# Side-chain swaps in an antibody Fv against a Flavobacteriaceae thioredoxin-like protein

Thioredoxin-like target: MNKFLALIIVMVCFINCEAQPDPTSFSDAALNGVFVDSKGDAHSLQSVLETHQGKTILIDVWASWCRDCIVSLPDLNAVQNEYADVVFVFLSIDKTEKSWKKGIRKYHIKGEHYFMSDGWDSAFSEFVDLDWVPRYMVIDKEGHIALFRAVKITDPKIKEHLN

Starting Fv: VH: EVQLVQSGAEVKKPGESLKISCKGSGYEVEGYYLGWVRQMPGKGLEWMGDILPILDDDTYSEKFKVQVTISADKSISTAYLQWSSLKASDTAMYYCARDLGPGGGGYSPGLAYWGQGTLVTVSS VL: DIVMTQTPLSLSVTPGQPASISCRSSQSLVTRRGINLLHWYLQKPGQSPQLLIYKASTRFSGVPDRFSGSGSGTDFTLKISRVEAEDVGVYYCSQDRQDPPTFGQGTKVEIK

Predicted complex (target, then binder):
């Protein structure tokens, strides 16, 4: 009886602890989220995705204070060189635009850059359940989320979706 | 162990300059925001501003923006609070403090680590 | 700026009895993700402030379990289940939901 009850509890915990299926599309709240570009102009996530319709997008959520983000840059640069047709979009959760811009300059980060003024609390961050940086996502050529979560640029799942 | 050690008490006259220090140890000092908090005699706590040393990103509350300068020397893991011209109303206890840090599941909430305080007395 | 209002401002407690301190914010402190960015500090006589409770209800490392925090949105409470002599001092609530971070005016706790 105790072994049977322990098995049932473990089974329920496994079912509840395993993630729900990963989203393949963004919520309306995430799509309407505001991203600020280097010129100070506001964009929605939807407009960023539409600008790059037909191309694969790798999203990199990062911050200038994030050591793991910075240490990953040589491997990221290698991916950028290997997949020249992929659009690399960097979303910063830095506390200030000043730190964000200084970080881009200091570390010579190439790609499309946006600042999320609400950082961890943005609609985008809520949708993706942001709990760690760096955070990687891949958006396919049709605009669907092909890879919802990776935390290492060397994760083989990233390259599996970069065609 | 995270430690914040501040410079000693100061007795100054109005119009004099002053630079007090906060030395951090036991963590990667340059990668964390370090804040300054004022406590006037018999009064509560006031956040003055902070700095992220690796990027030299100093931020101020509006009340203190033109009254003080916050800086850091990351080569010696030290942050500074500086006045160019002290006033008698600057008499207070000054604390440096660091938050919990970014490893806490996204937010870096609360001032978890505090220096021992530096008493600044400005009188004629 | 978000105004933090504490009640009472002073509290005299018989040792071993419970104590309760209220903190109200002028704006909601809950994030989009359900986190309350409200923190409690104790400043013992002659000492630096020390963090007691963060995110409304999480005890900081080394804080005795007689301290507990509760509340959400704009109304928060710190409770001490059994006040001890070492608990005397000034208690502050604080928010960092919005810049600048702000503190309540403090609640002085004394032993009768």
């Amino acid at each position: 009886m105790n072994k049977f009850l322990a098995l049932i509890i473990v089974m329920v915990c496994f079912i509840n602890c395993e993630a729900q299926p990963d989203p393949t599309s963004f919520s309306d709240a995430a799509l309407n989220g505001v991203f600020v570009d280097s010129k100070g102009d506001a964009h929605s996530l939807q407009s960023v995705l539409e600008t790059h319709q037909g191309k694969t997008i790798l999203i990199d959520v990062w911050a200038s204070w994030c050591r793991d983000c910075i240490v990953s840059l040589p491997d990221l640069n290698a991916v950028q060189n290997e997949y020249a047709d992929v659009v690399f979009v960097f979303l910063s959760i830095d506390k200030t635009e000043k730190s964000w811009k200084k970080g881009i300059r200091k570390y010579h980060i190439k790609g499309e850059h946006y600042f999320m003024s609400d950082g961890w609390d943005s609609a985008f961050s809520e949708f993706v359940d942001l709990d760690w940086v760096p955070r990687y996502m891949v958006i396919d050529k049709e605009g669907h989320i092909a890879l919802f979560r990776a935390v290492k640029i060397t994760d083989p799942k990233i390259k599996e979706h970069l065609n | 162990e995270v430690q914040l050690v501040q410079s000693g008490a100061e007795v100054k006259k109005p119009g004099e300059s002053l630079k007090i220090s906060c030395k951090g140890s036991g963590y990667e000092v340059e990668g964390y925001y370090l804040g300054w908090v004022r406590q006037m005699p018999g009064k509560g706590l006031e956040w003055m501003g902070d700095i992220l040393p690796i990027l030299d990103d100093d931020t101020y509350s509006e009340k203190f923006k033109v009254q003080v300068t916050i800086s850091a020397d990351k080569s010696i893991s030290t942050a500074y609070l500086q006045w160019s011209s002290l006033k008698a109303s600057d008499t207070a206890m000054y604390y440096c403090a660091r938050d919990l840090g970014p490893g806490g599941g996204g937010y870096s909430p609360g001032l978890a680590y505090w220096g021992q305080g530096t008493l600044v007395t400005v009188s004629s | 700026d978000i105004v933090m209002t504490q009640t009472p401002l002073s509290l005299s407690v018989t040792p071993g009895q419970p104590a309760s301190i209220s903190c109200r914010s002028s704006q909601s402190l809950v994030t989009r993700r359900g986190i309350n960015l409200l923190h409690w500090y104790l400043q013992k006589p002659g000492q630096s402030p020390q963090l007691l409770i963060y995110k409304a209800s999480t005890r900081f490392s080394g804080v005795p379990d007689r301290f507990s925090g509760s509340g959400s949105g704009t109304d928060f409470t710190l409770k001490i289940s059994r006040v001890e002599a070492e608990d005397v001092g000034v208690y502050y609530c604080s928010q960092d939901r919005q810049d600048p971070p702000t503190f309540g005016q403090g609640t002085k706790v004394e032993i009768k």

The site on the target comprised a lysine-rich stretch (K95, K98, K102, K106), an acidic patch (D121, E126, D129) and two loop tryptophans (W65, W120). VH faced the lysines and tryptophans, while VL faced the acidic patch. Numbering is sequential along each chain and follows no antibody scheme.

All structures and binding outcomes were computed, and none was measured. Each mutant was built from and compared with the working design, the best-ranked sequence up to that point.

## CDR-L1 and CDR-H1

VL R33V left predicted affinity about unchanged and was not kept. In CDR-L1, the arginine had formed a salt bridge with target D129, hydrogen-bonded to the L130 backbone and rested against E126. Valine lay against target D118 and D121 instead. The pose shifted and CDR-H2 made new contacts, which may have offset the loss.

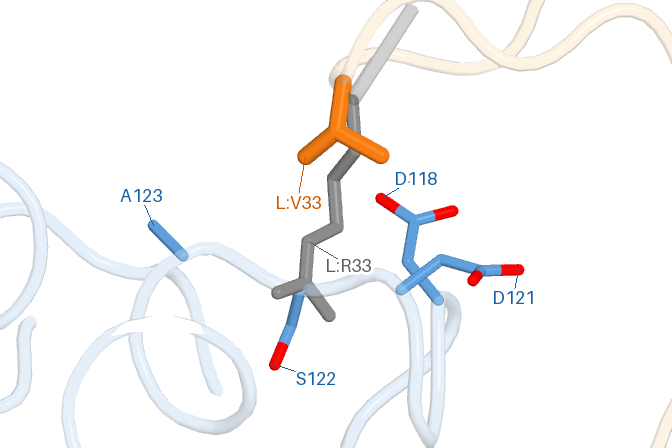
VL R33V near target D118 and D121, with the old binder laid onto the new pose (old side chain gray, new orange, target residues blue). Dashes in these pictures mark polar contacts in a single prediction; the text counts only contacts that most of the models share.

VH Y33Q ranked worse and was dropped. The CDR-H1 tyrosine had lain against target K95, where a ring can cover the hydrocarbon stem of a lysine. The mutant could not be placed reliably, so loss of that packing was only a plausible cause.

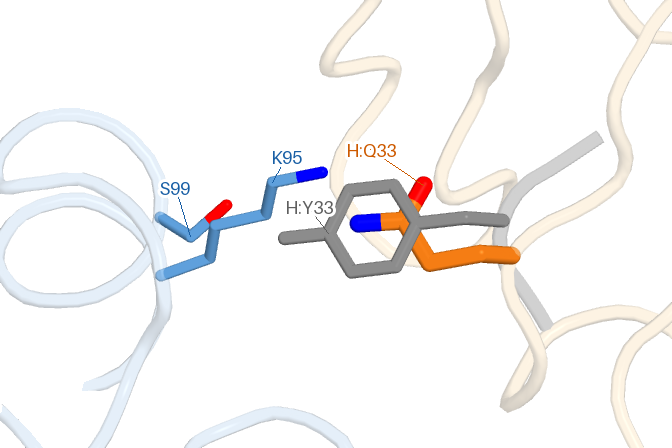
VH Y33Q with target K95 and S99.

VL R32W was disfavored by the calculation and set aside. The arginine had hydrogen-bonded to the backbone of target D121 and fitted against A123 and E126. No dependable pose emerged for the mutant, although a bulky, neutral ring would be expected to suit this acidic surface less well.

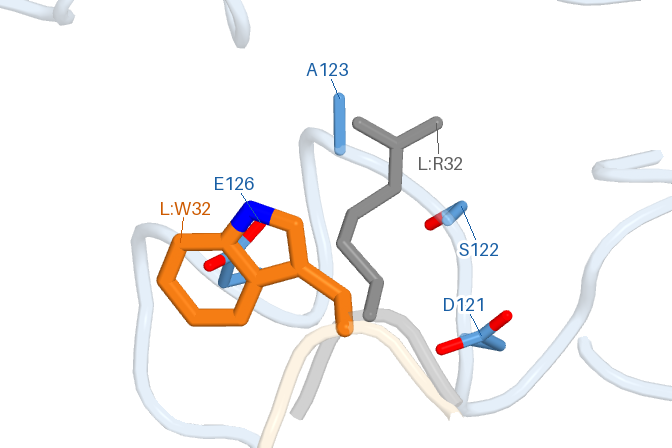
VL R32W laid onto the earlier design's pose, beside target D121, A123 and E126.

## CDR-H2, CDR-L1 and the contact with target K95

VH L55V raised predicted affinity sharply and entered the working design. Like leucine, valine sat against S99 and K102 on a target helix. Its backbone hydrogen bond to K102 was lost, while neighboring VH I54 gained one to target K106. The shorter, branched side chain may have let CDR-H2 settle more comfortably on the helix, though the contacts did not explain so large a gain.

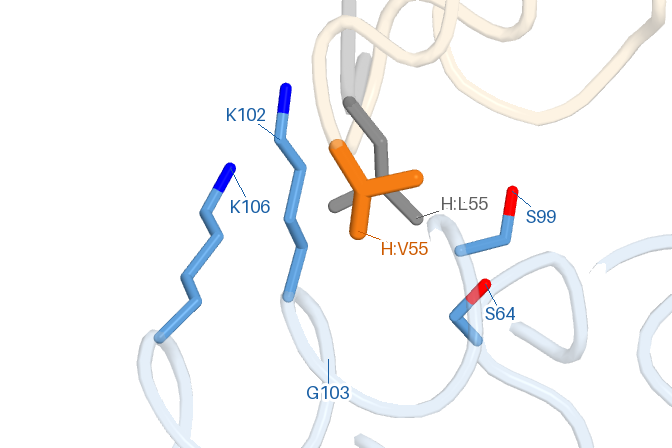
VH L55V with target S99, K102 and K106.

With VL R32A, computed binding went down steeply, and arginine stayed. In the working design it formed a salt bridge with target E126 as well as its hydrogen bond to the D121 backbone. Alanine retained only the contact with target A123, suggesting that the long, charged side chain supplied most of this position's value.

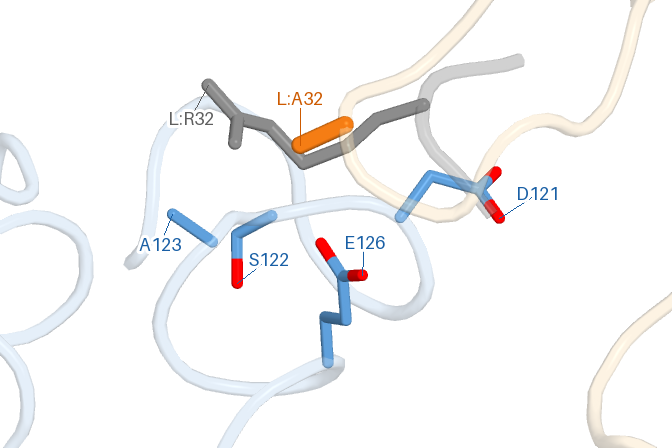
VL R32A with target D121, A123 and E126.

VL R32K ranked far worse and was discarded. Its pose was too uncertain for contacts to be assigned. Because lysine preserves the positive charge, the result suggested that the position also depended on arginine's reach and its flat, hydrogen-bonding guanidinium group.

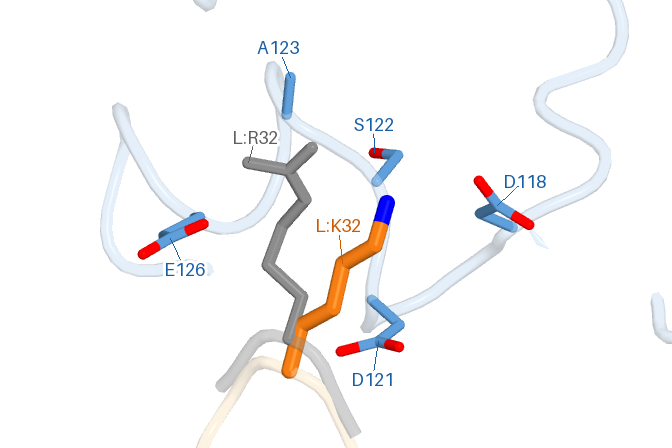
VL R32K beside target D121, S122, A123 and E126.

VH Y33Q, now tested alongside VH V55, again lowered predicted affinity, so tyrosine remained. Glutamine only grazed target K95, consistent with the ring providing useful packing there. Elsewhere, VH Y107 traded its contact with target W65 for contacts with W120 and D121, evidently without making up the difference.

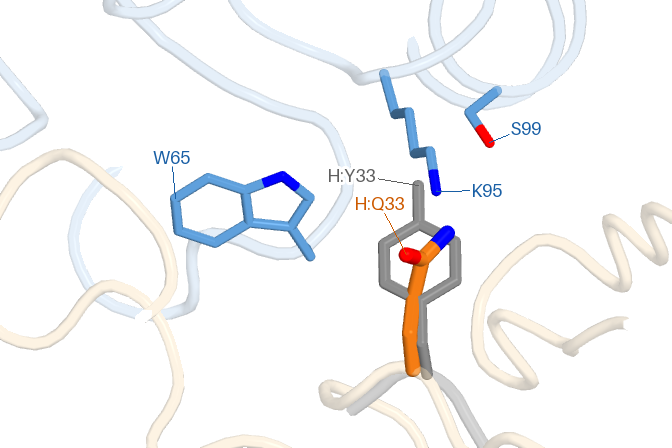
VH Y33Q with target W65, K95 and S99.

## The target's tryptophans

VH G106P was strongly favored by the calculation and was carried forward. The CDR-H3 glycine had scarcely reached target W120, whereas proline packed against it, and VH Y107 moved from target W65 to W120 as well. Proline offers a nonpolar ring to the tryptophan and restricts backbone motion, so both packing and a stiffer loop may have contributed.

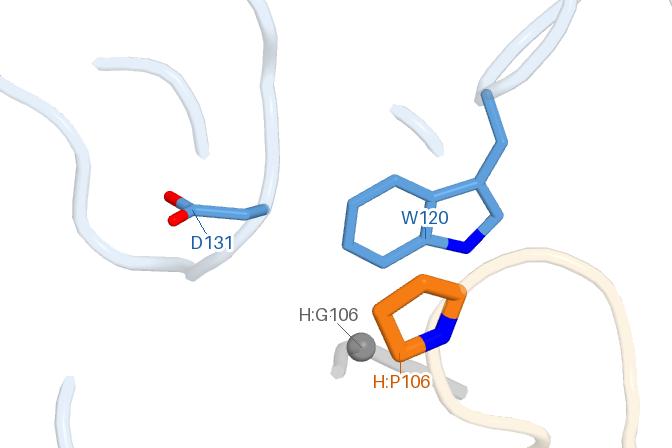
VH G106P with target W120 and D131.

Computed binding went up with VH G31F, which joined the working design. Glycine in CDR-H1 had made only marginal contact with target W65, while phenylalanine lay against both W65 and R67. An aromatic ring pairs well with tryptophan and with the flat face of arginine, and probably filled space that had gone unused.

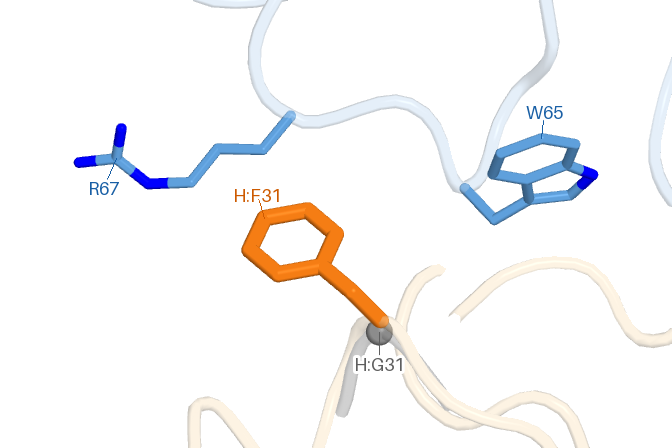
VH G31F with target W65 and R67.

## The acidic patch and the VH loops

VL R33H caused a large fall in predicted affinity and was rejected. Histidine hydrogen-bonded to target D129 but gave up the salt bridge and the contacts with E126 and L130. Neighboring VL R32 also exchanged its hydrogen bonds to target D121 for others. A shorter, mostly neutral side chain apparently could not replace arginine, and this rearrangement did not compensate as the one with valine may have done.

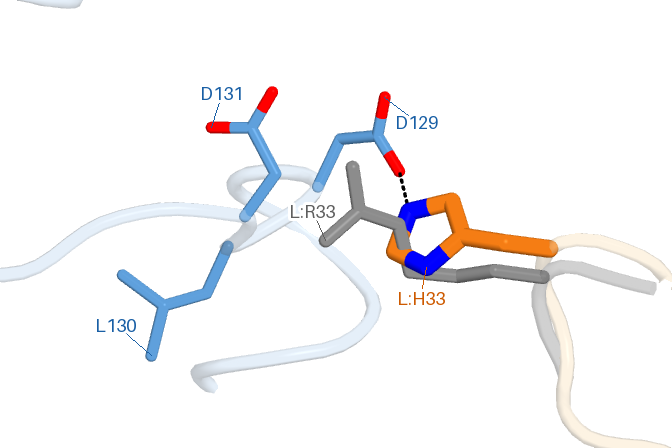
VL R33H near target D129 and L130, with the old binder laid onto the new pose.

VH Y33F ranked about level with the working design, which kept its tyrosine. Phenylalanine preserved the packing on target K95 and added a contact with W65, while VH P102 lost its own contact with that tryptophan. Together with the glutamine mutants, this suggested that the ring mattered and the hydroxyl contributed little.

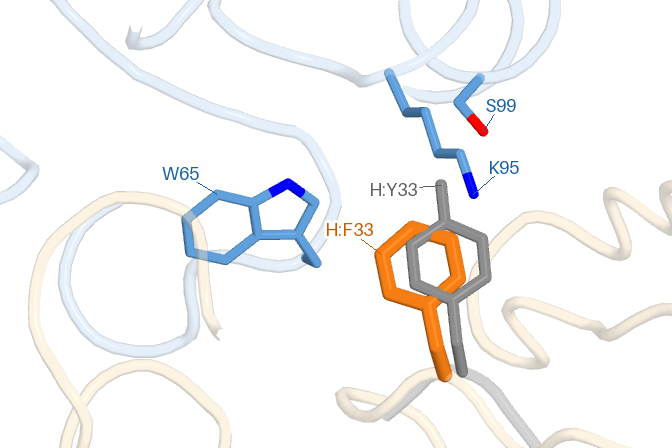
VH Y33F with target W65, K95 and S99.

VH L52Y was strongly disfavored and was not retained. The CDR-H2 leucine had rested on target W65. Tyrosine touched both S64 and W65 of the target and hydrogen-bonded to their backbones, so the contacts alone did not account for the result. Crowding by the larger ring, or the cost of burying its hydroxyl, may have outweighed them.

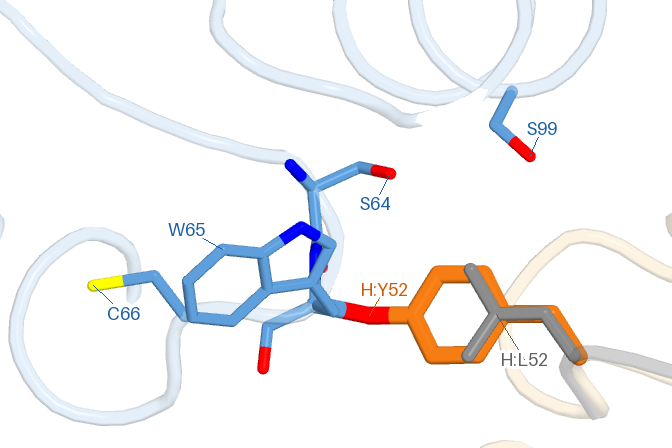
VH L52Y with target S64, W65 and C66.

VH G105S made no appreciable difference to computed binding, and glycine was left in place. Serine turned a glancing CDR-H3 contact with target W120 into closer packing, but VL D99 lost its salt bridge with target K95. These changes may have roughly cancelled.

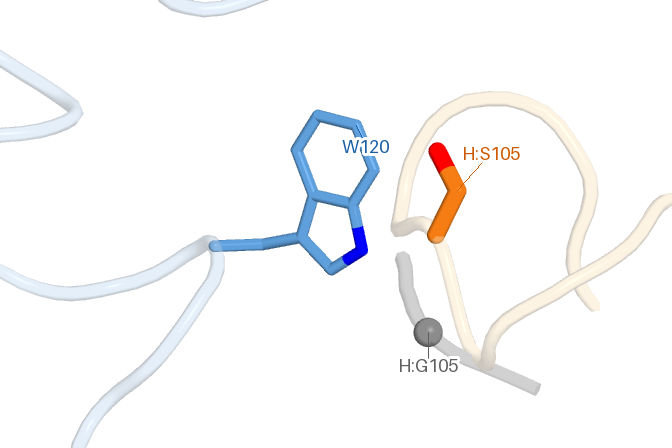
VH G105S beside target W120.

Predicted affinity fell with VH I54E, and the swap was not adopted. Isoleucine had packed against target K106. Glutamate formed a salt bridge with that lysine and a hydrogen bond to target Y107, but VH K74 now lay near the like-charged K106, and the bridge from VL D99 to target K95 disappeared. The new polar contacts may not have repaid these costs and that of stripping water from a carboxylate.

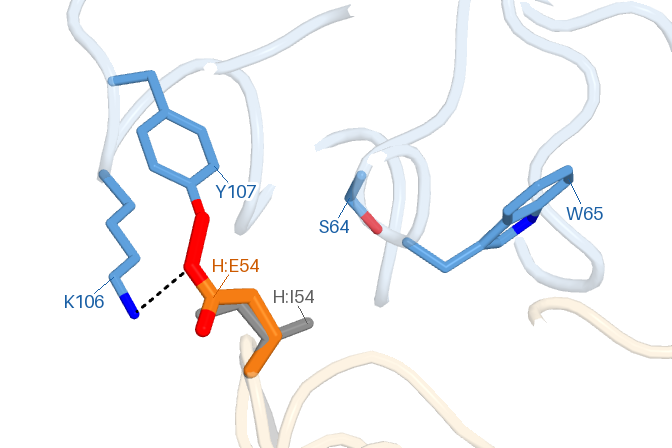
VH I54E with target K106 and Y107.

VL R33E ranked far worse, leaving the working design unchanged. Glutamate lost the arginine's contacts with target E126, D129 and L130 and merely brushed W120, while VL R32 loosened its hold on target D121 and A123. Repulsion from the acidic patch was a likely contributor.

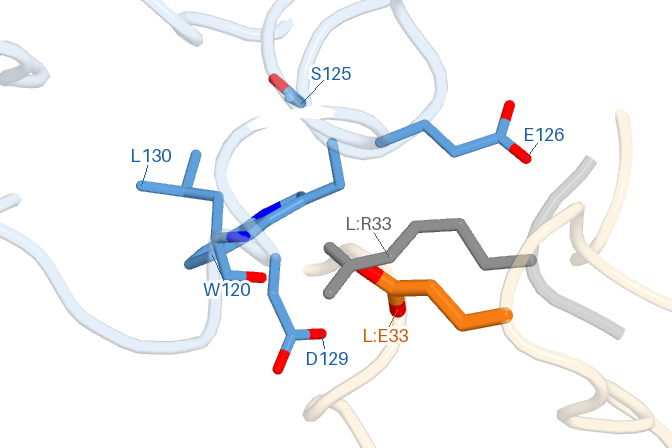
VL R33E with target W120, E126, D129 and L130.

## The whole interface

The best design overall carried VH G31F/L55V/G106P with VL unchanged. It ranked far better than the starting Fv, and its interface was predicted with confidence.

Final Fv: VH: EVQLVQSGAEVKKPGESLKISCKGSGYEVEFYYLGWVRQMPGKGLEWMGDILPIVDDDTYSEKFKVQVTISADKSISTAYLQWSSLKASDTAMYYCARDLGPGGGPYSPGLAYWGQGTLVTVSS VL: DIVMTQTPLSLSVTPGQPASISCRSSQSLVTRRGINLLHWYLQKPGQSPQLLIYKASTRFSGVPDRFSGSGSGTDFTLKISRVEAEDVGVYYCSQDRQDPPTFGQGTKVEIK

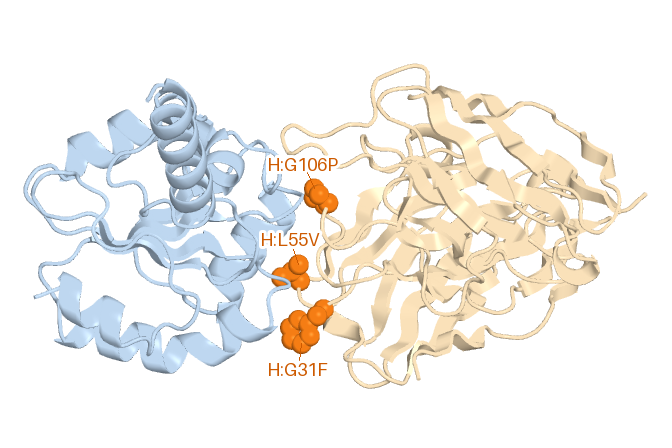
The final complex, with the target pale blue, the Fv pale orange and the side chains that differ from the start as orange spheres.

At the target's tryptophans, the predictions favored nonpolar rings: phenylalanine at VH 31 against W65 and R67, and proline at VH 106 against W120. They also favored an aromatic ring, tyrosine or phenylalanine, at VH 33 against target K95. In CDR-H2 they preferred aliphatic side chains of fitting size, namely VH L52, I54 and V55. Salt bridges from VH D50, D57 and D58 and VL D99 to target K95 and K98 accompanied this packing, although those positions were not varied.

At the acidic patch, the predictions favored arginine at VL 32 over every alternative tried, including lysine. Arginine also suited VL 33, where only valine matched it, in a shifted pose. The swaps to avoid were histidine or glutamate at VL 33, glutamine at VH 33, tyrosine at VH 52 and glutamate at VH 54. The last two added polar contacts yet ranked worse, so at those positions the predictions favored simple hydrophobic packing over extra hydrogen bonds.